Mutations in a nanobody designed against a DUF2591 domain-containing protein

The target, a DUF2591 domain-containing protein from Rhodocyclales: MRVTSLEGALLDFWVAKSESLKLLPEIPDAGQPHVNGSGCWHPDTYHPSSDWSQGGAIIADDWYAIEDALIEWFGLNWPFIKAITDTPLKWLMRAYVKTKFGDEVEDVEGLLPGQ

The starting nanobody, numbered sequentially along its chain: QVQLVESGGGLVQAGGSLRLSCAVSGRTDSIKAMGWFRQAPGKEREFVAGIFWAADFPYVADSAKGRFTISRDNAKNSVYLQMDSLKPEDTALYYCAANVEFSYDNRGSPDYYDYWGQGTQVTVSS

The predicted pose of the binder on its target:
């Protein structure tokens, strides 16, 4: 699945996976992410792609890596692409996932949005 | 060096469809974006649609929105332009173009693109 296609709860899941990899790199992938030292992520409470209070901290910590990912996707003029700047938090979180997992991620059964 | 070869042009009646193809060869790992342009006799080249390569993310000119779709083939180094609901004013020579270095130029400008194909003719009859 293309990271540029992630949205909603699925995007938030992969952001949580990216945070687990960054903050706890020695923990084996057990299928569920750990966020900021708390327990497992939860789709009802963890919304970094739509909640600036959650996504903003990630952006502040990792800005240069996120910017590099956007440049790799869209070039130096990415800030002038209206599709990106109209939904900036979504695209910044997609770029963050790219910094950890690249351009594609595995499909995740049983973690579909709305369940 | 990147080489681009267009195909799929031809004669079609108004309201019809065509699918243009652009086969890409050479240093294809350097490609950052691909575009389709068109040029009618006596006019300048006009941007139609483009795609960011790594993102697999299209950008389409207003004149083509809703009628034309750009895509890439993940398994082949090819770019497609699906043209639907064709009009006589779509008659032109269609060019495939490639960008291999990021630029501050507008991506709808011919100057953004480094390599060009020789073009394929599309003729839409009334």

All structures and binding outcomes below are computed predictions, not measurements.

1. F52L+D56Y+F57M made a far poorer predicted binder than the starting design, the first baseline. In the nanobody's CDR2, Phe52 had packed against target Phe74 and Ile81, Phe57 against target Phe74, Ala83 and Trp91, and Asp56 had formed a salt bridge with target Arg2. The mutant could not be placed reliably. Losing aromatic packing and a complementary charge together was a plausible cause.

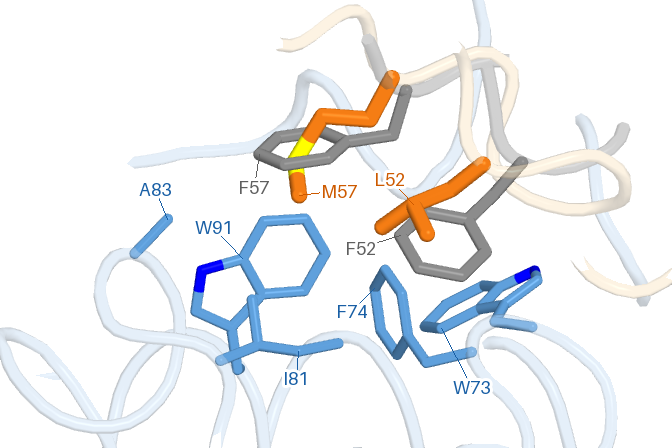
F57M and F52L near target Phe74, Ile81 and Trp91, with old side chains in gray, new ones in orange and target residues in blue. In every panel, a dashed line is a polar contact in that particular model; the discussion ignores those that don't recur across predictions.

2. With A55W+F102L, the model found binding much less likely and settled on no dependable pose. Ala55 had made a backbone hydrogen bond to target Thr4 while resting against target Trp73 and Phe74. Phe102, in CDR3, had lain on target Phe74 and Gly75. Tryptophan may have been too large for the alanine's place, and leucine lacked the flat face of a ring.

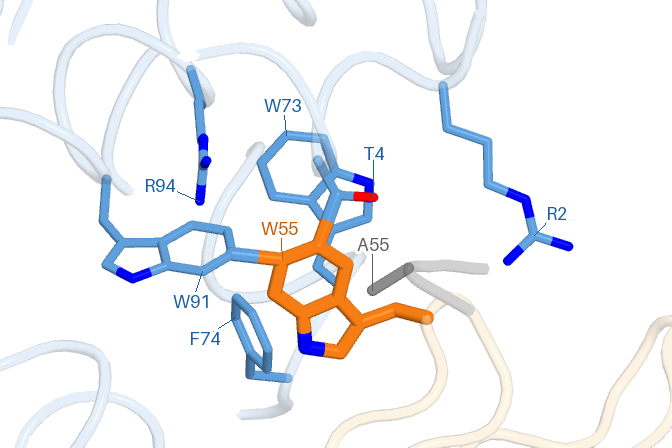
A55W beside target Thr4, Trp73 and Phe74.

3. A54L+A55P also left the nanobody far less likely to bind, by the model. Ala54 had only grazed target Arg2, Glu72, Trp73 and Asp103, whereas Ala55 was hydrogen-bonded to target Thr4. No convincing complex emerged. Proline restricts the backbone and has no amide hydrogen to donate, so it may have disturbed the loop, though the leucine could also have contributed.

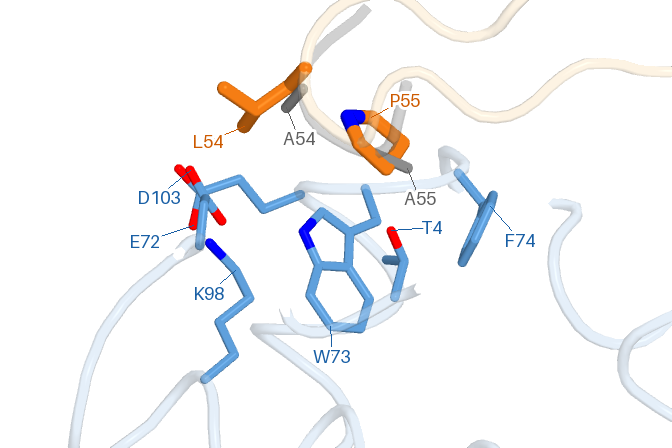
A55P and A54L near target Thr4, Glu72, Trp73 and Asp103.

4. F102W+Y104V gave a better predicted binder and became the baseline. Trp102 kept the phenylalanine's packing on target Phe74 and Gly75, extended it to target Trp73, and hydrogen-bonded to the backbone of target Ile71. Val104 retained a backbone hydrogen bond to target Asn77 but gave up the tyrosine's packing on target Leu76. The contacts suggested that the gain came from the indole, with its broader face and NH donor, although neither mutation was tested alone.

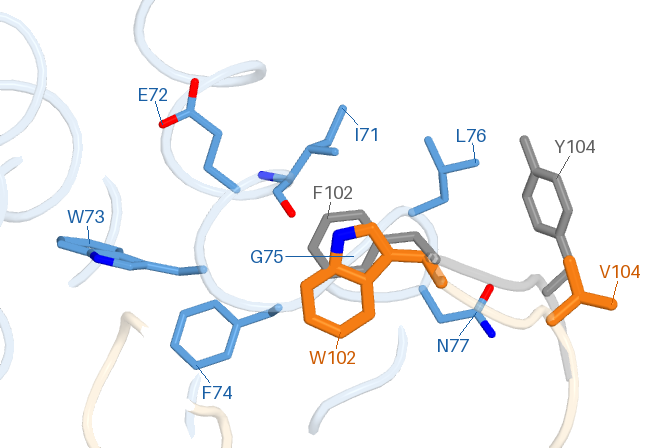
F102W and Y104V along the target stretch from Ile71 to Asn77.

5. V104Y+D105L+R107K raised the modelled likelihood of binding again, and all three were carried into the new baseline. The restored Tyr104 packed on target Leu76 once more. Leu105 made a backbone hydrogen bond to target Asn77, which the aspartate had only brushed, while Lys107 stayed as marginal to target Ile81 as the arginine had been. Elsewhere, the nanobody's Trp102 reached target Leu76 and its Ala54 gained a backbone hydrogen bond to target Arg2. The loops may have settled more closely as a whole.

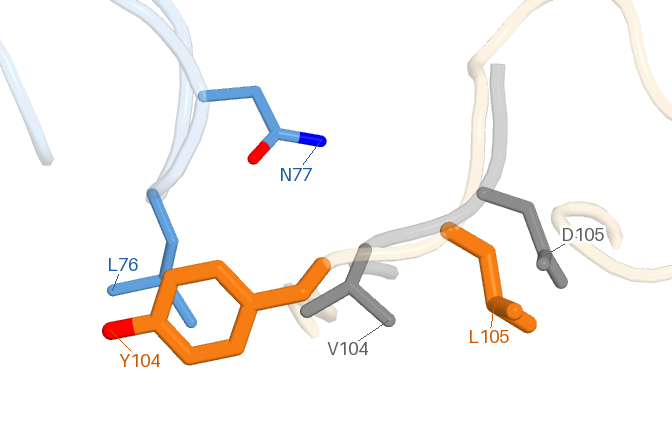
V104Y and D105L next to target Leu76 and Asn77.

6. After A54Y+A55M+K107M, predicted binding fell far below the baseline, and the pose was too uncertain to read. Lys107 had offered little contact to lose, but Ala54 and Ala55 had made backbone hydrogen bonds to target Arg2 and Thr4, respectively. With the CDR2 backbone that close to the target, two much larger side chains may have been hard to accommodate.

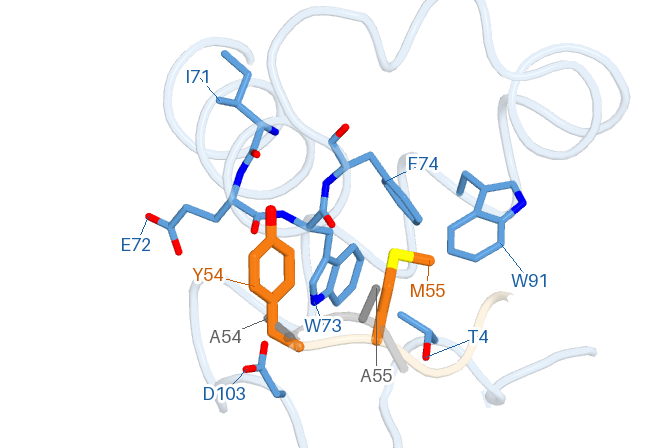
A55M and A54Y laid onto the baseline's pose, near target Thr4, Glu72, Trp73 and Phe74.

7. The F52V+F57M+W102K mutant was a much poorer predicted binder, with no trustworthy placement. It removed three aromatic side chains that had all packed on target Phe74. Lysine also brought a flexible, charged chain to the largely nonpolar surface that Trp102 had covered, from target Trp73 to Leu76. Too little hydrophobic packing probably remained.

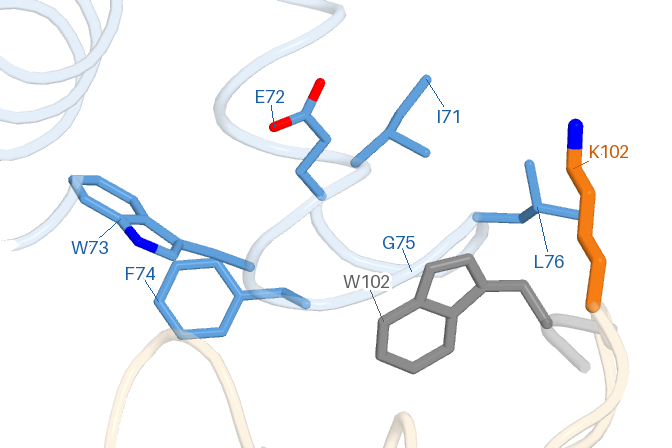
W102K laid onto the baseline's pose, beside target Ile71 through Leu76.

8. A54S+D56N+F57L was far less likely to bind, by the model. Ser54 hydrogen-bonded to target Asp103 in place of the alanine's backbone bond to target Arg2. Asn56 still lay against that arginine but, being neutral, could not form the salt bridge. Leu57 kept the contacts with target Phe74 and Trp91, while the nanobody's Trp102 lost target Leu76. A weaker hold on the arginine was one possible explanation, and the smaller side chain at 57 another.

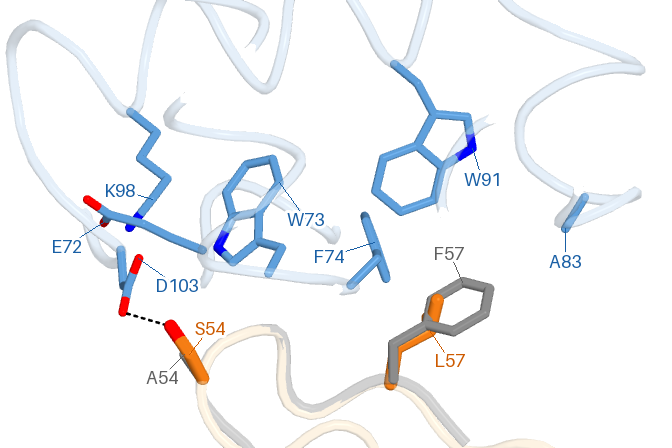
A54S and F57L with target Phe74, Trp91 and Asp103.

9. W102Y+Y104F sharply lowered the predicted chance of binding. Tyr102 packed on target Ile71, Gly75 and Leu76, but lost target Trp73 and Phe74 along with the hydrogen bond to the Ile71 backbone. Phe104 reproduced the tyrosine's contacts with target Leu76 and Asn77. The visible damage was therefore at 102, where a single ring apparently could not replace the indole, though the missing hydroxyl at 104 may have mattered too.

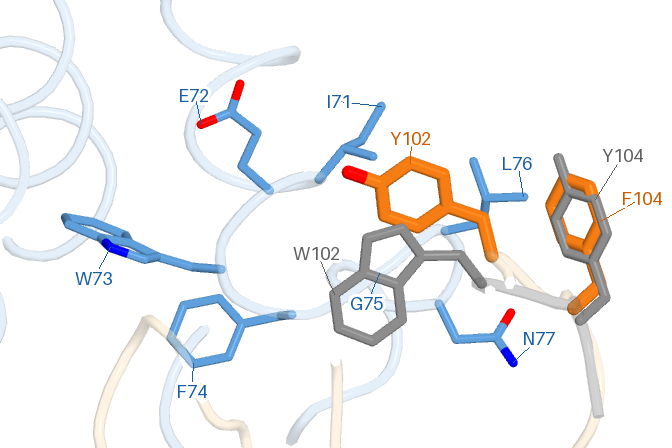
W102Y and Y104F against target Ile71 through Asn77.

10. For A55V+F57Y, the result was a far poorer predicted binder. Val55 kept the alanine's packing and also leaned on target Thr4, but no longer hydrogen-bonded to it. Tyr57 touched target Phe74, Ala83 and Trp91, and the nanobody's Trp102 lost target Trp73. Framework Arg72 of the nanobody moved away from the like charge of target Arg2, without rescuing the mutant. Even a little extra bulk may have shifted CDR2 out of position.

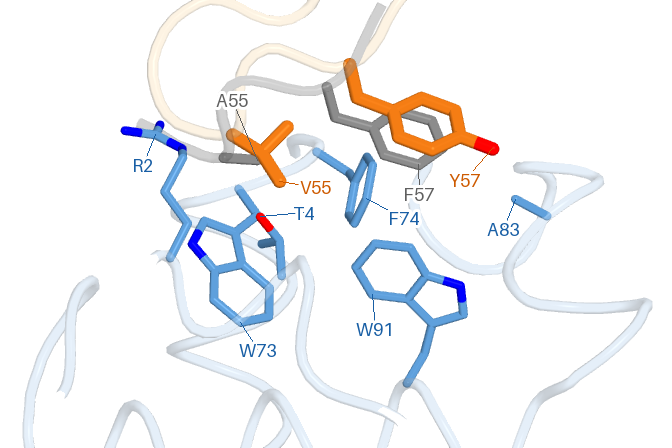
A55V and F57Y among target Thr4, Trp73, Phe74, Ala83 and Trp91.

11. A54P+Y104N+L105W made binding much less likely in the model. Pro54 rested on target Trp73 but lost the backbone hydrogen bond to target Arg2. Asn104 made no lasting contact, and Trp105 only skimmed target Asn77, so both positions lost their backbone bonds to that residue. The nanobody's Trp102 also lost its bond to target Ile71 and its packing on target Leu76. Both loops appeared to have loosened.

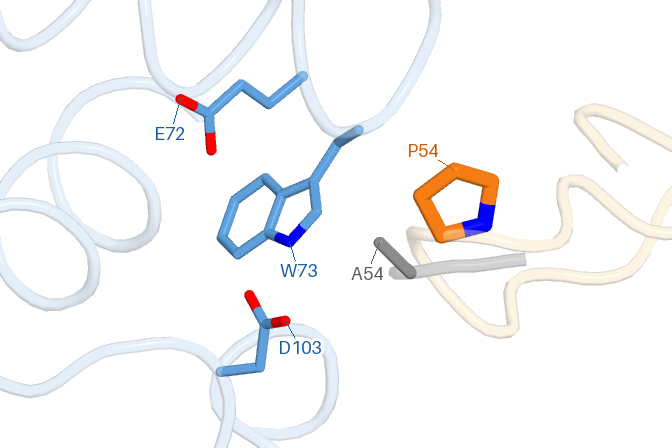
A54P near target Glu72, Trp73 and Asp103.

12. With D56W+W102F, the nanobody became a much poorer predicted binder. Trp56 packed on target Arg2 without a salt bridge, and the nanobody's Ala54 lost its bond to that arginine. Phe102 sat as Tyr102 had, on target Ile71, Gly75 and Leu76, away from target Trp73 and Phe74 and with no side-chain donor. Packing alone seemed a weak substitute for these polar interactions.

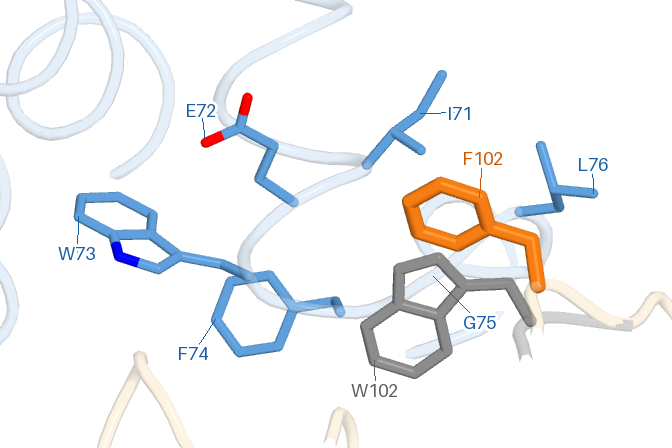
W102F alongside target Ile71, Trp73, Phe74, Gly75 and Leu76.

13. F57D+S103T was far less likely to bind than the baseline, by the model, and its pose was unresolved. The nanobody's Ser103 had been only loosely in touch with target Leu76 and Asn77, and threonine was a modest change. Aspartate was the likelier cause, since it put a charge where Phe57 had packed on target Phe74 and Trp91, and burying an unpaired carboxylate is costly.

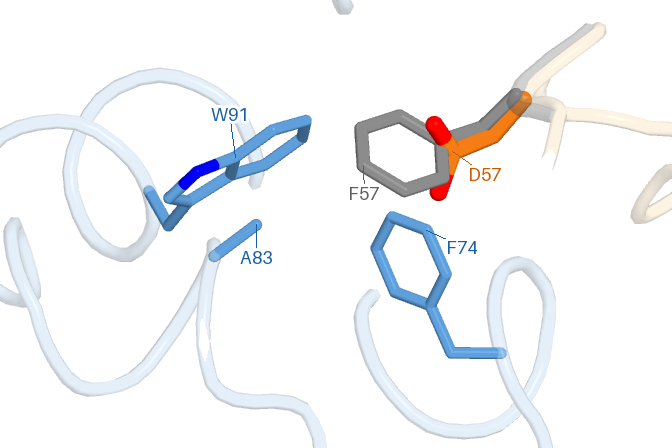
F57D laid onto the baseline's pose, facing target Phe74, Ala83 and Trp91.

14. A54R+F57L+Y104I produced a large drop in predicted binding. Arg54 traded the backbone bond to target Arg2 for salt bridges with target Glu72 and Asp103 and packing on target Trp73, but came close to the positive charge of target Lys98. Leu57 kept the phenylalanine's partners. Ile104 and Ser103 made backbone bonds to target Asn77, yet neither Ile104 nor Trp102 packed on target Leu76. The new salt bridges, probably exposed to water, did not make up for the other changes.

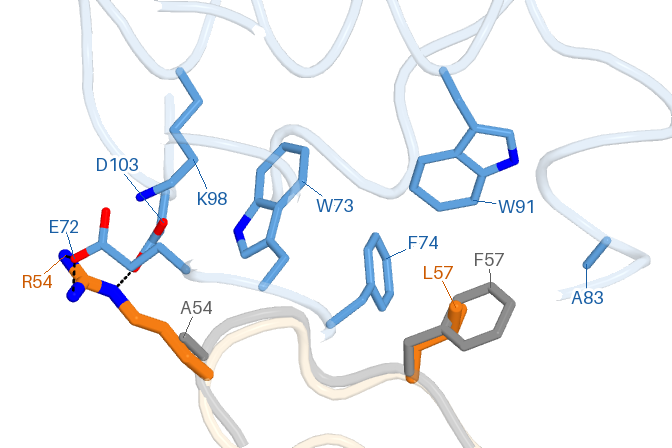
A54R and F57L with target Glu72, Phe74, Trp91, Lys98 and Asp103.

15. F52E+S103L yielded a far poorer predicted binder that the model could not position with any certainty. Glutamate replaced a ring that had packed on target Phe74 and Ile81, a nonpolar surface unlikely to welcome a charge. Leucine added bulk at 103, near target Leu76 and Asn77, and its share of the loss could not be separated.

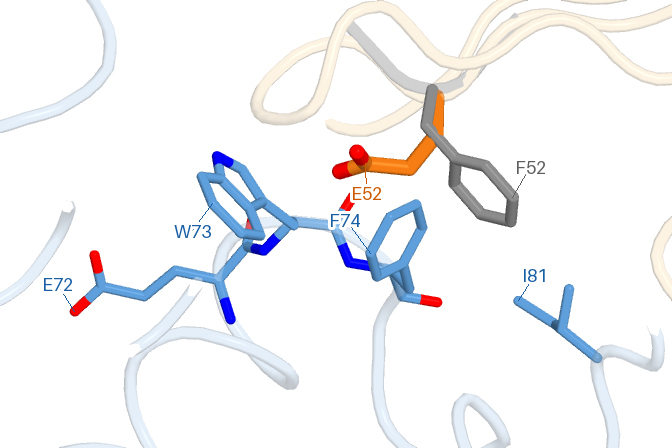
F52E laid onto the baseline's pose, near target Phe74 and Ile81.

16. F57L+Y104F left binding much less likely, by the model. Leu57 still packed on target Phe74 and Trp91, and Phe104 kept the tyrosine's contacts with target Leu76 and Asn77, so the local contacts did not explain the result. Elsewhere, the nanobody's Ala54 lost its bond to target Arg2 and its Trp102 lost target Leu76, hinting at a subtle change in fit.

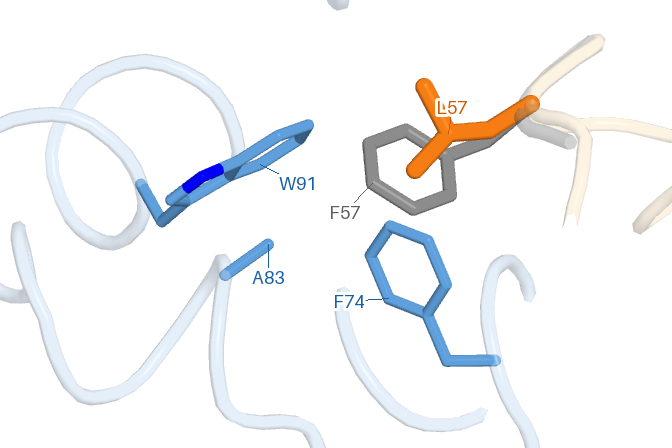
F57L against target Phe74, Ala83 and Trp91.

17. W102F+Y104L was a poorer predicted binder, though by a smaller margin than the previous mutant. Phe102 packed on target Phe74 and Gly75, as in the starting design, without the indole's hydrogen bond or wider reach. Leu104 kept the backbone bond to target Asn77 but not the packing on target Leu76. The nanobody's Ser103 gained a backbone bond to that asparagine, while its Ala54 lost the one to target Arg2. Smaller side chains probably left too much of this surface uncovered.

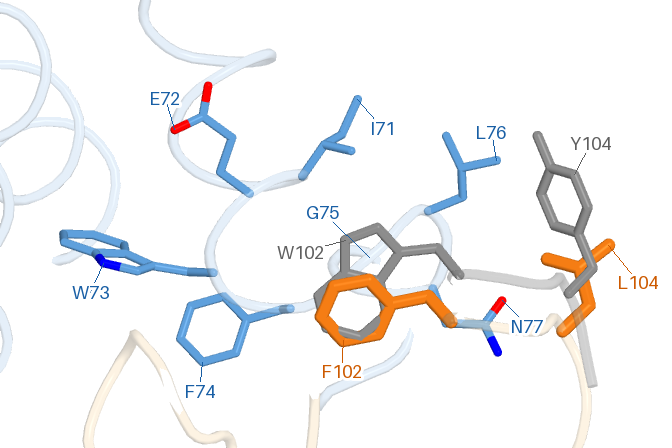
W102F and Y104L beside target Ile71 through Asn77.

18. A54M+K107I lowered the modelled likelihood of binding. Met54 kept the backbone bond to target Arg2 and added packing on target Trp73, while Ile107 had no persistent contact. The nanobody's Trp102 lost target Trp73 and Phe74, and now packed on target Ile71 instead of hydrogen-bonding to it. A new backbone bond between nanobody Ser103 and target Leu76 did not compensate. Methionine may have displaced the indole by competing for target Trp73.

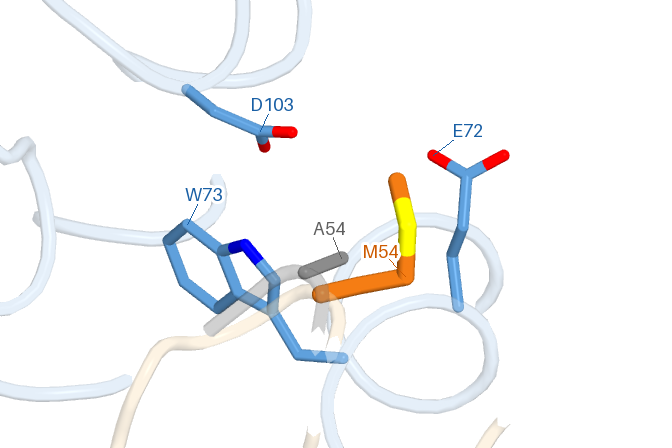
A54M near target Glu72, Trp73 and Asp103.

The best design overall was mutant 5, which differed from the start by F102W+D105L+R107K. It was a far better predicted binder than the starting nanobody, and its interface was modelled with confidence.

Its sequence: QVQLVESGGGLVQAGGSLRLSCAVSGRTDSIKAMGWFRQAPGKEREFVAGIFWAADFPYVADSAKGRFTISRDNAKNSVYLQMDSLKPEDTALYYCAANVEWSYLNKGSPDYYDYWGQGTQVTVSS

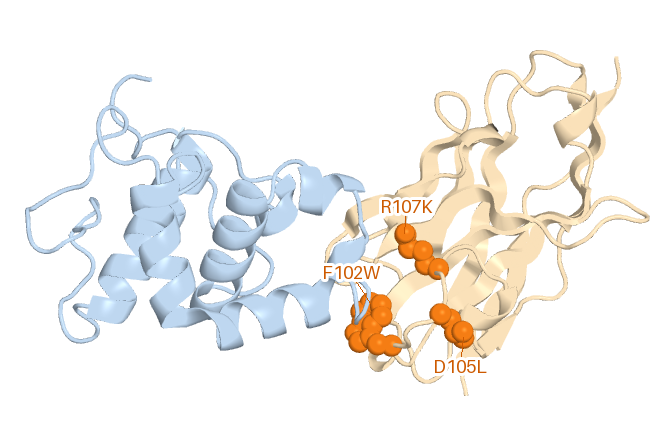
The whole final complex, with the target in pale blue, the nanobody in pale orange and the side chains that differ from the start as orange spheres.

For this target, the predictions favored aromatic packing around its Phe74, flanked by polar anchors. In the nanobody, that meant phenylalanine at 52 and 57, reaching target Ile81 and Trp91 respectively, and tryptophan at 102, covering target Trp73 through Leu76 and hydrogen-bonding to the Ile71 backbone. Alanines at 54 and 55 suited the close backbone approach to target Arg2 and Thr4. Asp56 supplied a negative charge for that arginine, supported by a hydrogen bond from framework Asn74. Tyr104 packed on target Leu76 and, with Leu105, made backbone bonds to target Asn77, while Lys107 added little direct contact.

The predictions argued against bulk or proline at nanobody positions 54 and 55, a neutral residue at 56, and smaller or charged side chains at 52, 57 and 102. Every mutant that altered CDR2 fared worse, and both gains came from CDR3. Because mutations always came in groups, these preferences remain inferences about the individual positions.